The target is a flavin oxidoreductase from Brevibacterium.

Target sequence: MSADPEDFKHAFRHHPAGVAVITAQSPDGPIGLTVSSLASVTLQPPMLHFSVSTARYSASRLLGAETFVVNTLGAEHAEIARAFARSDGPRFTPEQGFATLEGGDPYLPGAHAVLHCRFASQTPAGDSTVCVGEITDIITAEPGRALVYVDREFYALDAADRI

Starting nanobody (VHH), numbered sequentially along the chain: QVQLQESGGGLVQAGGSLRLSCAASGRTLSTFDVAWFRQTPGKEREFVAAISASGGDTLYADSVKGRLTISRGNAKNTVSLQMNVLKPDDTAVYYCAAVEGLIDSYFAYWGQGTQVTVSS

The two are predicted to dock like this:
Amino acid sequence: MSADPEDFKHAFRHHPAGVAVITAQSPDGPIGLTVSSLASVTLQPPMLHFSVSTARYSASRLLGAETFVVNTLGAEHAEIARAFARSDGPRFTPEQGFATLEGGDPYLPGAHAVLHCRFASQTPAGDSTVCVGEITDIITAEPGRALVYVDREFYALDAADRI
Amino acid sequence: QVQLQESGGGLVQAGGSLRLSCAASGRTLSTFDVAWFRQTPGKEREFVAAISASGGDTLYADSVKGRLTISRGNAKNTVSLQMNVLKPDDTAVYYCAAVEGLIDSYFAYWGQGTQVTVSS
């Protein structure tokens, strides 16, 4: 017997999450999608994970890439986070300011961290895929305020809210 | 909230065609990515086809590529699955599912399913 789907949706809607945009290059053009499932896994070797819904187009394309970039977002990137969360959102416009790594993968200059990865594993979980990436290069920037996703809304974390 | 209802299932001879429909109530499907899944008894649910919110991007499982076509209706309140050259192996309950694309990593809404039976 499985848990009630409405209870599941309620529980995770109220769970605050950080936000990242996953980007990669393919022969058919750049790939990008927003995730709220990013977390670190282990230091040796340096690894992270995230999950994607396999039946969504951008996720399906990403799962076919050899390398990808995780761009961790701050509050100043909320519009990019919104754009890449929708399948019909604007992607890689000049105003968004993406640049290109050696090797061709897009990245976001000024993201709080830019984590260049290759897949270590892709594991089916229902209609989703749990992805583990090994991090091969890191670029950091001076962080702005943290971006938090909760209750389907974006919030900036303010130092005044420290407890 | 959106509620999904499948229709169009039934019994068909091998080589025949069926058109499944997924209709929404409460909200339109225009902002949702929609997918069809199918399940036979004793097996896990498998992906069949998907269409993006804008209707420009489609995906198909390899087992159905070239035989099935997913599309949106004029008002974008329905999503259809045209099924041609049906085989007995296509026999299953077909479910439509939807996700609205902020940062949901899962299909949040599911219909009750419609039975497709392909006789040899």

All structures and binding outcomes below were computed from models of the complex, not measured.

## Mutant 1

With p.Ser54Gly + p.Ser105Thr, predicted binding was improved over the starting design. Both positions were peripheral: in CDR2, Gly54 still grazed target Asp88 but no longer Ser87, and in CDR3, Thr105 kept only a light touch on target Ser53. Binder Ala53 also lost its backbone hydrogen bond to target Ser87, so the contacts did not explain the gain. This mutant became the template.

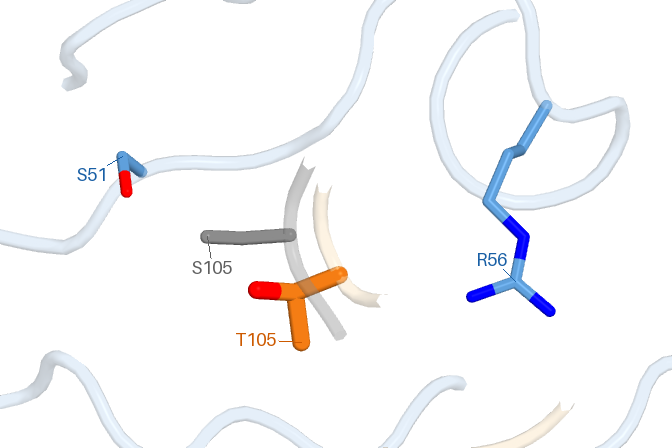
p.Ser105Thr near target Ser51 and Arg56, with the old side chain gray, the new one orange and target residues blue. These views use one predicted model apiece and draw its polar contacts as dashes; only those that persist from model to model count as bonds in the text.

## Mutant 2

The pair p.Asp33Asn + p.Leu59Phe was predicted to be severely damaging. In the template, CDR1 Asp33 formed a salt bridge with target Arg56, while CDR2 Leu59 lay against target Ala55, Tyr57 and Ser60. Lost charge or added bulk may have been responsible, but the mutant could not be placed reliably on the target.

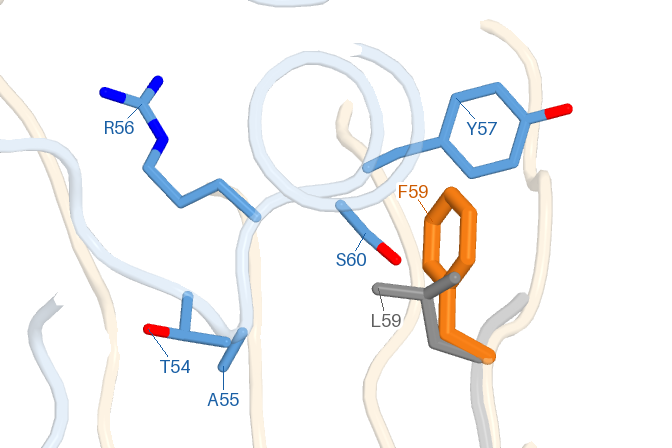
p.Leu59Phe overlaid on the template pose, beside target Ala55, Tyr57 and Ser60.

## Mutant 3

Predicted binding was greatly reduced by p.Ala53Val + p.Gly54Asp. Binder Ala53 had rested on target Asp88, which Val53 only brushed. Asp54 found no stable partner, possibly because that same carboxylate repelled it. The nanobody shifted, breaking the Asp33 salt bridge and separating framework Phe37 and Phe47 from target Asp127 and Ala55, respectively.

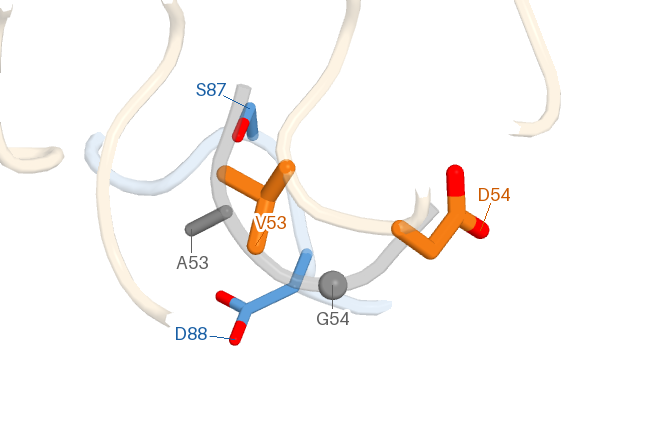
p.Ala53Val + p.Gly54Asp beside target Ser87 and Asp88.

## Mutant 4

Combining p.Ser52Gly + p.Asp57Gln + p.Leu102Arg + p.Ala108Val was expected to reduce affinity sharply. CDR3 Leu102 had occupied an uncharged target patch formed by Thr34, Val35, Ser36, Ala85, Tyr149 and Phe154. Arg102 instead brought a positive charge near target Arg152, a likely source of repulsion. Binder position 108 lost its backbone hydrogen bond to target Lys9 and the pose moved; a new bond from Gln57 to target Tyr57 did not compensate.

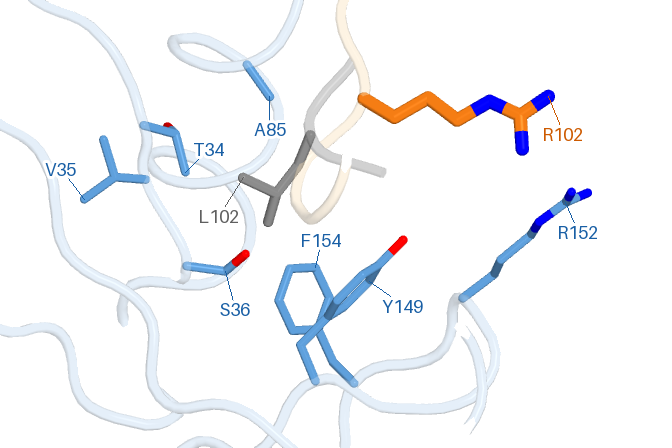
p.Leu102Arg with target Thr34, Tyr149, Arg152 and Phe154.

## Mutant 5

For p.Val99Glu + p.Leu102Ile + p.Thr105Gln + p.Phe107Arg, predicted binding was reduced. In a shifted pose, binder Glu99 gained hydrogen bonds to target Ser53 and Ser87. However, Ile102 merely skimmed target Ala85, and Arg107 lost the phenyl ring's contacts with target Ala55 and Arg56. The added polar bonds apparently could not repay the lost CDR3 packing.

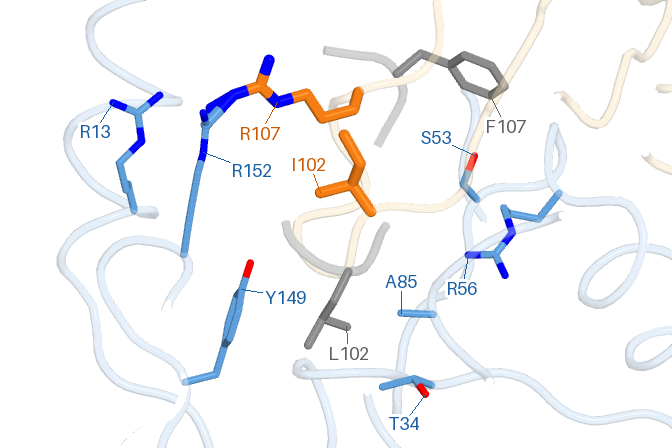
p.Leu102Ile + p.Phe107Arg with target Arg56, Ala85 and Tyr149.

## Mutant 6

The substitutions p.Leu102Glu + p.Ile103Val were predicted to be damaging. Glu102 left the uncharged patch for a salt bridge with target Arg152, while Val103 settled against target Thr34, Tyr149 and Phe154. That local chemistry looked reasonable, so the cost may have come from the accompanying shift, which removed the Asp33 salt bridge and the original framework contacts.

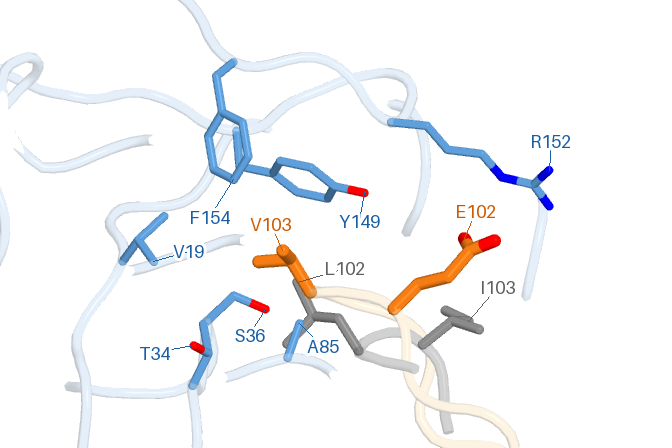
p.Leu102Glu + p.Ile103Val near target Thr34, Tyr149 and Arg152, with the old binder overlaid on the new pose.

## Mutant 7

A large loss of affinity was predicted for p.Ala53Arg + p.Asp57Val + p.Ile103Tyr + p.Thr105His. Binder Tyr103 and His105 hydrogen-bonded to target Arg152 and Ser36, respectively, but Arg53 sat near the likewise positive target Arg86. The nanobody again moved, giving up its Asp33 salt bridge and original framework contacts.

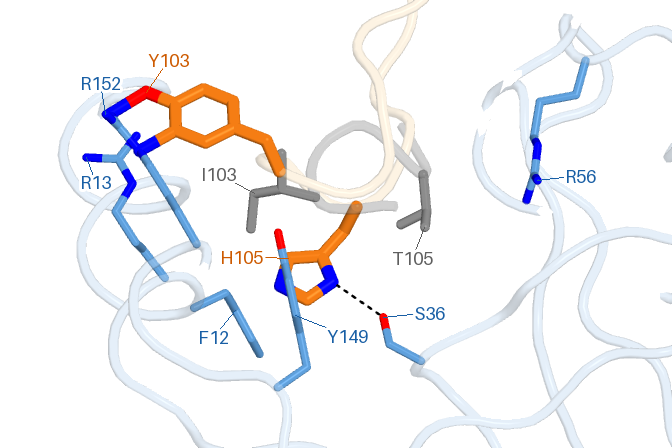
p.Ile103Tyr + p.Thr105His with target Ser36, Tyr149 and Arg152.

## Mutant 8

With p.Ala53Arg + p.Leu102Ile, predicted binding was strongly reduced. In another displaced pose, Arg53 again approached target Arg86, and Ile102 hardly reached target Ala85. Isoleucine branches closer to the backbone than leucine and may have fitted poorly despite similar hydrophobicity, although neither substitution was tested alone.

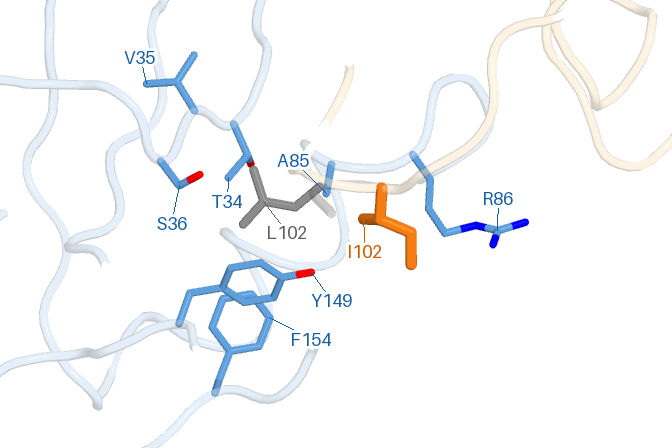
p.Leu102Ile with target Thr34, Ala85, Tyr149 and Phe154.

## Mutant 9

The set p.Thr31Ser + p.Asp33Thr + p.Gly54Arg + p.Leu102Phe was predicted to be highly damaging. Thr33 lost aspartate's salt bridge to target Arg56 and hydrogen bond to Ser87. Phe102 retained target Ala85, Tyr149 and Phe154 but not Thr34 through Ser36, suggesting that a flat ring matched the patch less fully than leucine.

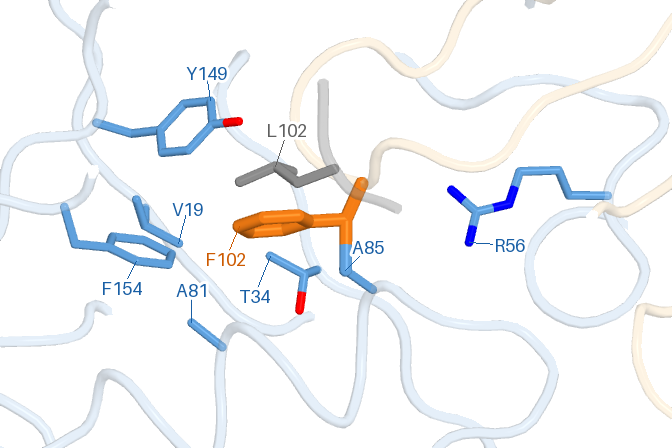
p.Leu102Phe among target Thr34, Ala85, Tyr149 and Phe154.

## Mutant 10

Together, p.Val99Asp + p.Gly101Leu + p.Ile103Val + p.Ala108Glu were expected to enhance affinity. Asp99 formed a salt bridge with target Arg152, and Glu108 paired with target Arg13 and Arg152 while keeping the backbone bond to Lys9. Where glycine had made only glancing contacts, Leu101 leaned on target Tyr149 and Arg152.

The pose shifted, with Val103 taking over most of the uncharged patch and Leu102 moving to make backbone hydrogen bonds with target Arg56 and Ala85. The Asp33 salt bridge disappeared, so it was evidently dispensable here, but the framework contacts survived. Charge matching and added packing plausibly both helped, and all four substitutions entered the new template.

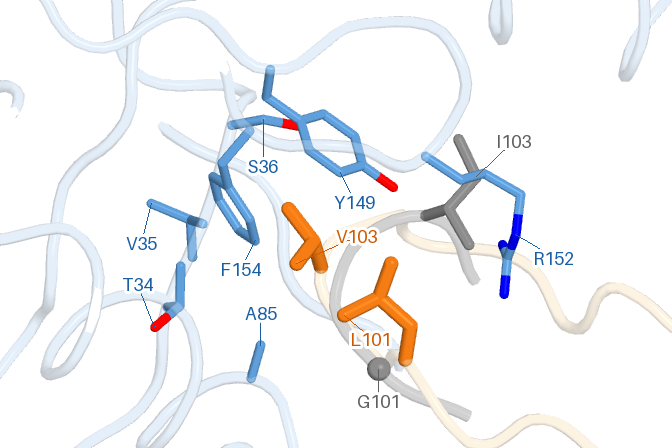
p.Gly101Leu + p.Ile103Val near target Thr34, Tyr149 and Arg152, with the old binder overlaid on the new pose.

## Mutant 11

Predicted binding was essentially unchanged by p.Asp57Phe + p.Glu108Asn. Phe57 lay against target Tyr57, as aspartate had. Asn108 exchanged the salt bridges for a hydrogen bond to target Arg13 and kept the backbone bond to Lys9. New CDR2 backbone bonds to target Ser87 may have offset the lost charge. The template was retained.

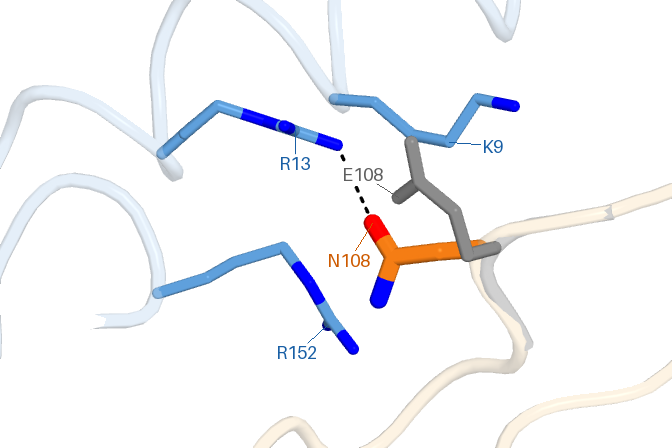
p.Glu108Asn with target Lys9, Arg13 and Arg152.

## Mutant 12

Introducing p.Thr58Ser + p.Leu59Phe + p.Leu101Pro + p.Leu102Asn greatly reduced predicted binding. Pro101 left target Tyr149 and Arg152 for Arg86, Asn102 lost leucine's hold on target Arg56, and binder Glu100 lost its salt bridge to target Arg86. Phe59 broadened its contacts and new salt bridges formed to target Arg56, but disruption of the CDR3 tip probably outweighed them.

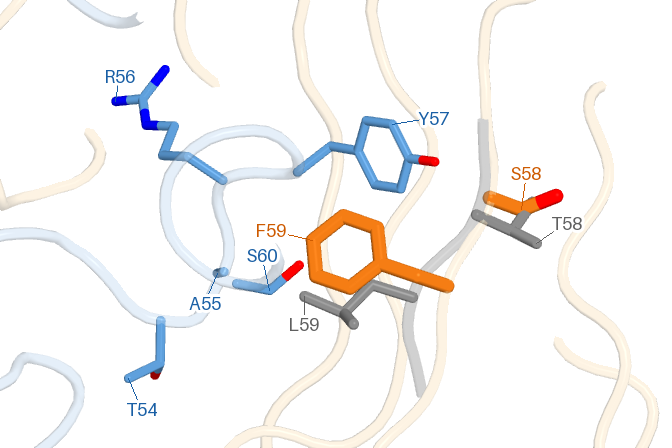
p.Thr58Ser + p.Leu59Phe beside target Ala55, Arg56, Tyr57 and Ser60.

## Mutant 13

Affinity was expected to fall with p.Thr31Asp + p.Thr58Lys + p.Asp99Leu + p.Leu102Glu. Glu102 gained a hydrogen bond to target Ser58 and a salt bridge to Arg91. However, neutral Leu99 could not keep the salt bridge to target Arg152, binder Leu101 also left that arginine, and Thr105 came off target Ser51 and Val52. Those losses may have dominated.

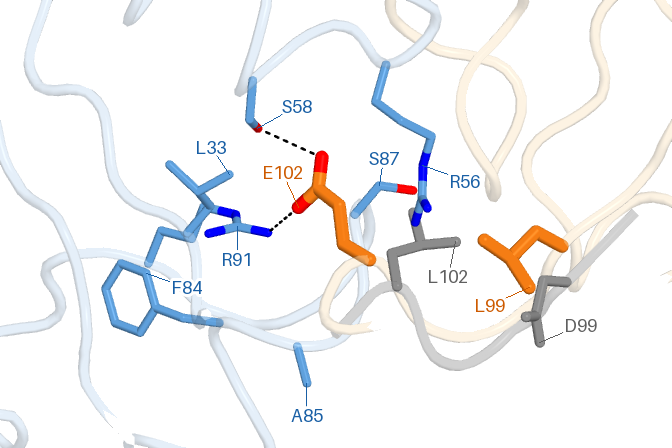
p.Asp99Leu + p.Leu102Glu with target Arg56, Ser58, Ala85 and Arg91.

## Mutant 14

The combination p.Thr58Asn + p.Asp104Glu + p.Tyr106Leu + p.Phe107Leu was predicted to be very damaging. Glu104 kept the salt bridge to target Arg152 but lost the hydrogen bond to Tyr149. Leu106 reached target Phe8 but no longer Lys9, and Leu107 contacted target Asp127 instead of Ala55. Preserving charge and hydrophobicity was apparently insufficient when length and shape changed.

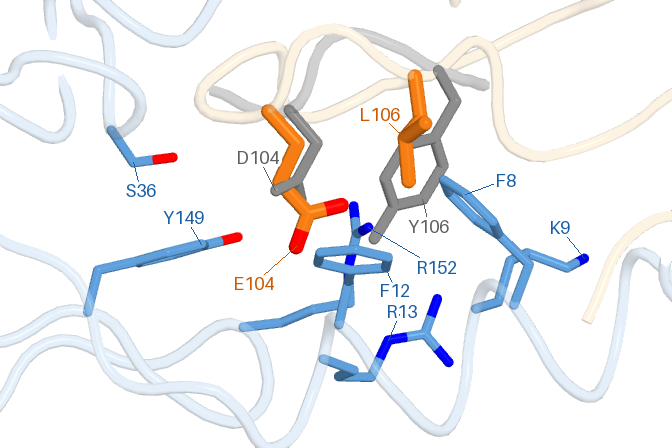
p.Asp104Glu + p.Tyr106Leu with target Phe8, Lys9, Tyr149 and Arg152.

## Mutant 15

Predicted binding dropped steeply with p.Ala35Val + p.Ser52Phe + p.Gly54Pro + p.Tyr106Asn. Val35, Phe52 and Pro54 each added packing, yet binder Ala53 and Leu59 lost target Asp88 and Ala55, respectively, perhaps through crowding. Asn106, like leucine before it, failed to reach target Lys9, consistent with a role for the broad aromatic ring.

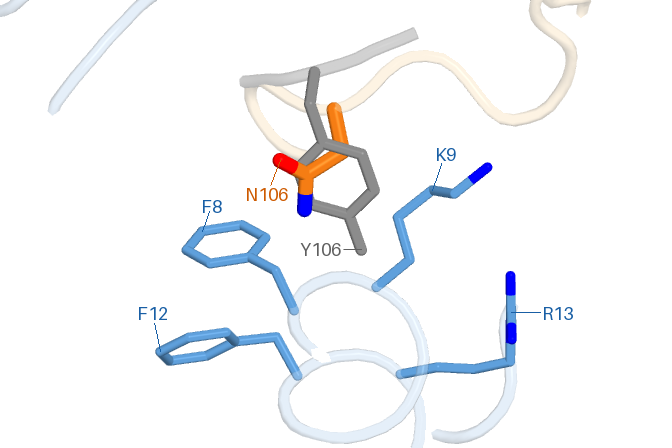
p.Tyr106Asn beside target Phe8, Lys9, Phe12 and Arg13.

## The resulting design

Mutant 10 was the best overall, with predicted binding greatly improved over the start. It carried p.Ser54Gly + p.Val99Asp + p.Gly101Leu + p.Ile103Val + p.Ser105Thr + p.Ala108Glu.

Final sequence: QVQLQESGGGLVQAGGSLRLSCAASGRTLSTFDVAWFRQTPGKEREFVAAISAGGGDTLYADSVKGRLTISRGNAKNTVSLQMNVLKPDDTAVYYCAADELLVDTYFEYWGQGTQVTVSS

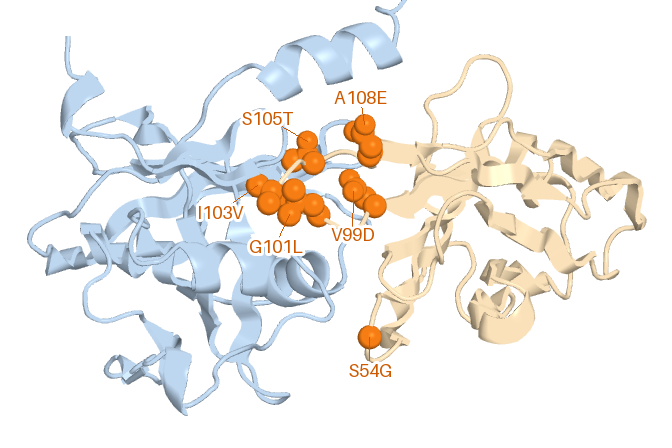
The final complex, with the target pale blue, the binder pale orange and side chains that differ from the start as orange spheres.

The predictions favored an interface carried by a CDR3 that mixed acidic and nonpolar side chains. Binder Asp99, Asp104 and Glu108 surrounded target Arg152, and Glu100 paired with target Arg86, although neutral Asn108 was tolerated alongside Phe57. Aliphatic residues suited the tip: Leu101 on target Tyr149, Leu102 on target Arg56, and Val103 in the patch around target Val35. Aromatics were favored at Tyr106, against target Phe8 and Lys9, and Phe107, against target Ala55.

The predictions also favored keeping framework Phe37 on target Asp127 and Phe47 on target Ala55. They argued against arginine at binder positions 53 and 102, near the target's own arginines, and against replacing Asp33, Leu102 or those CDR3 aromatics. Because every mutant combined substitutions, these preferences for individual positions remain inferences.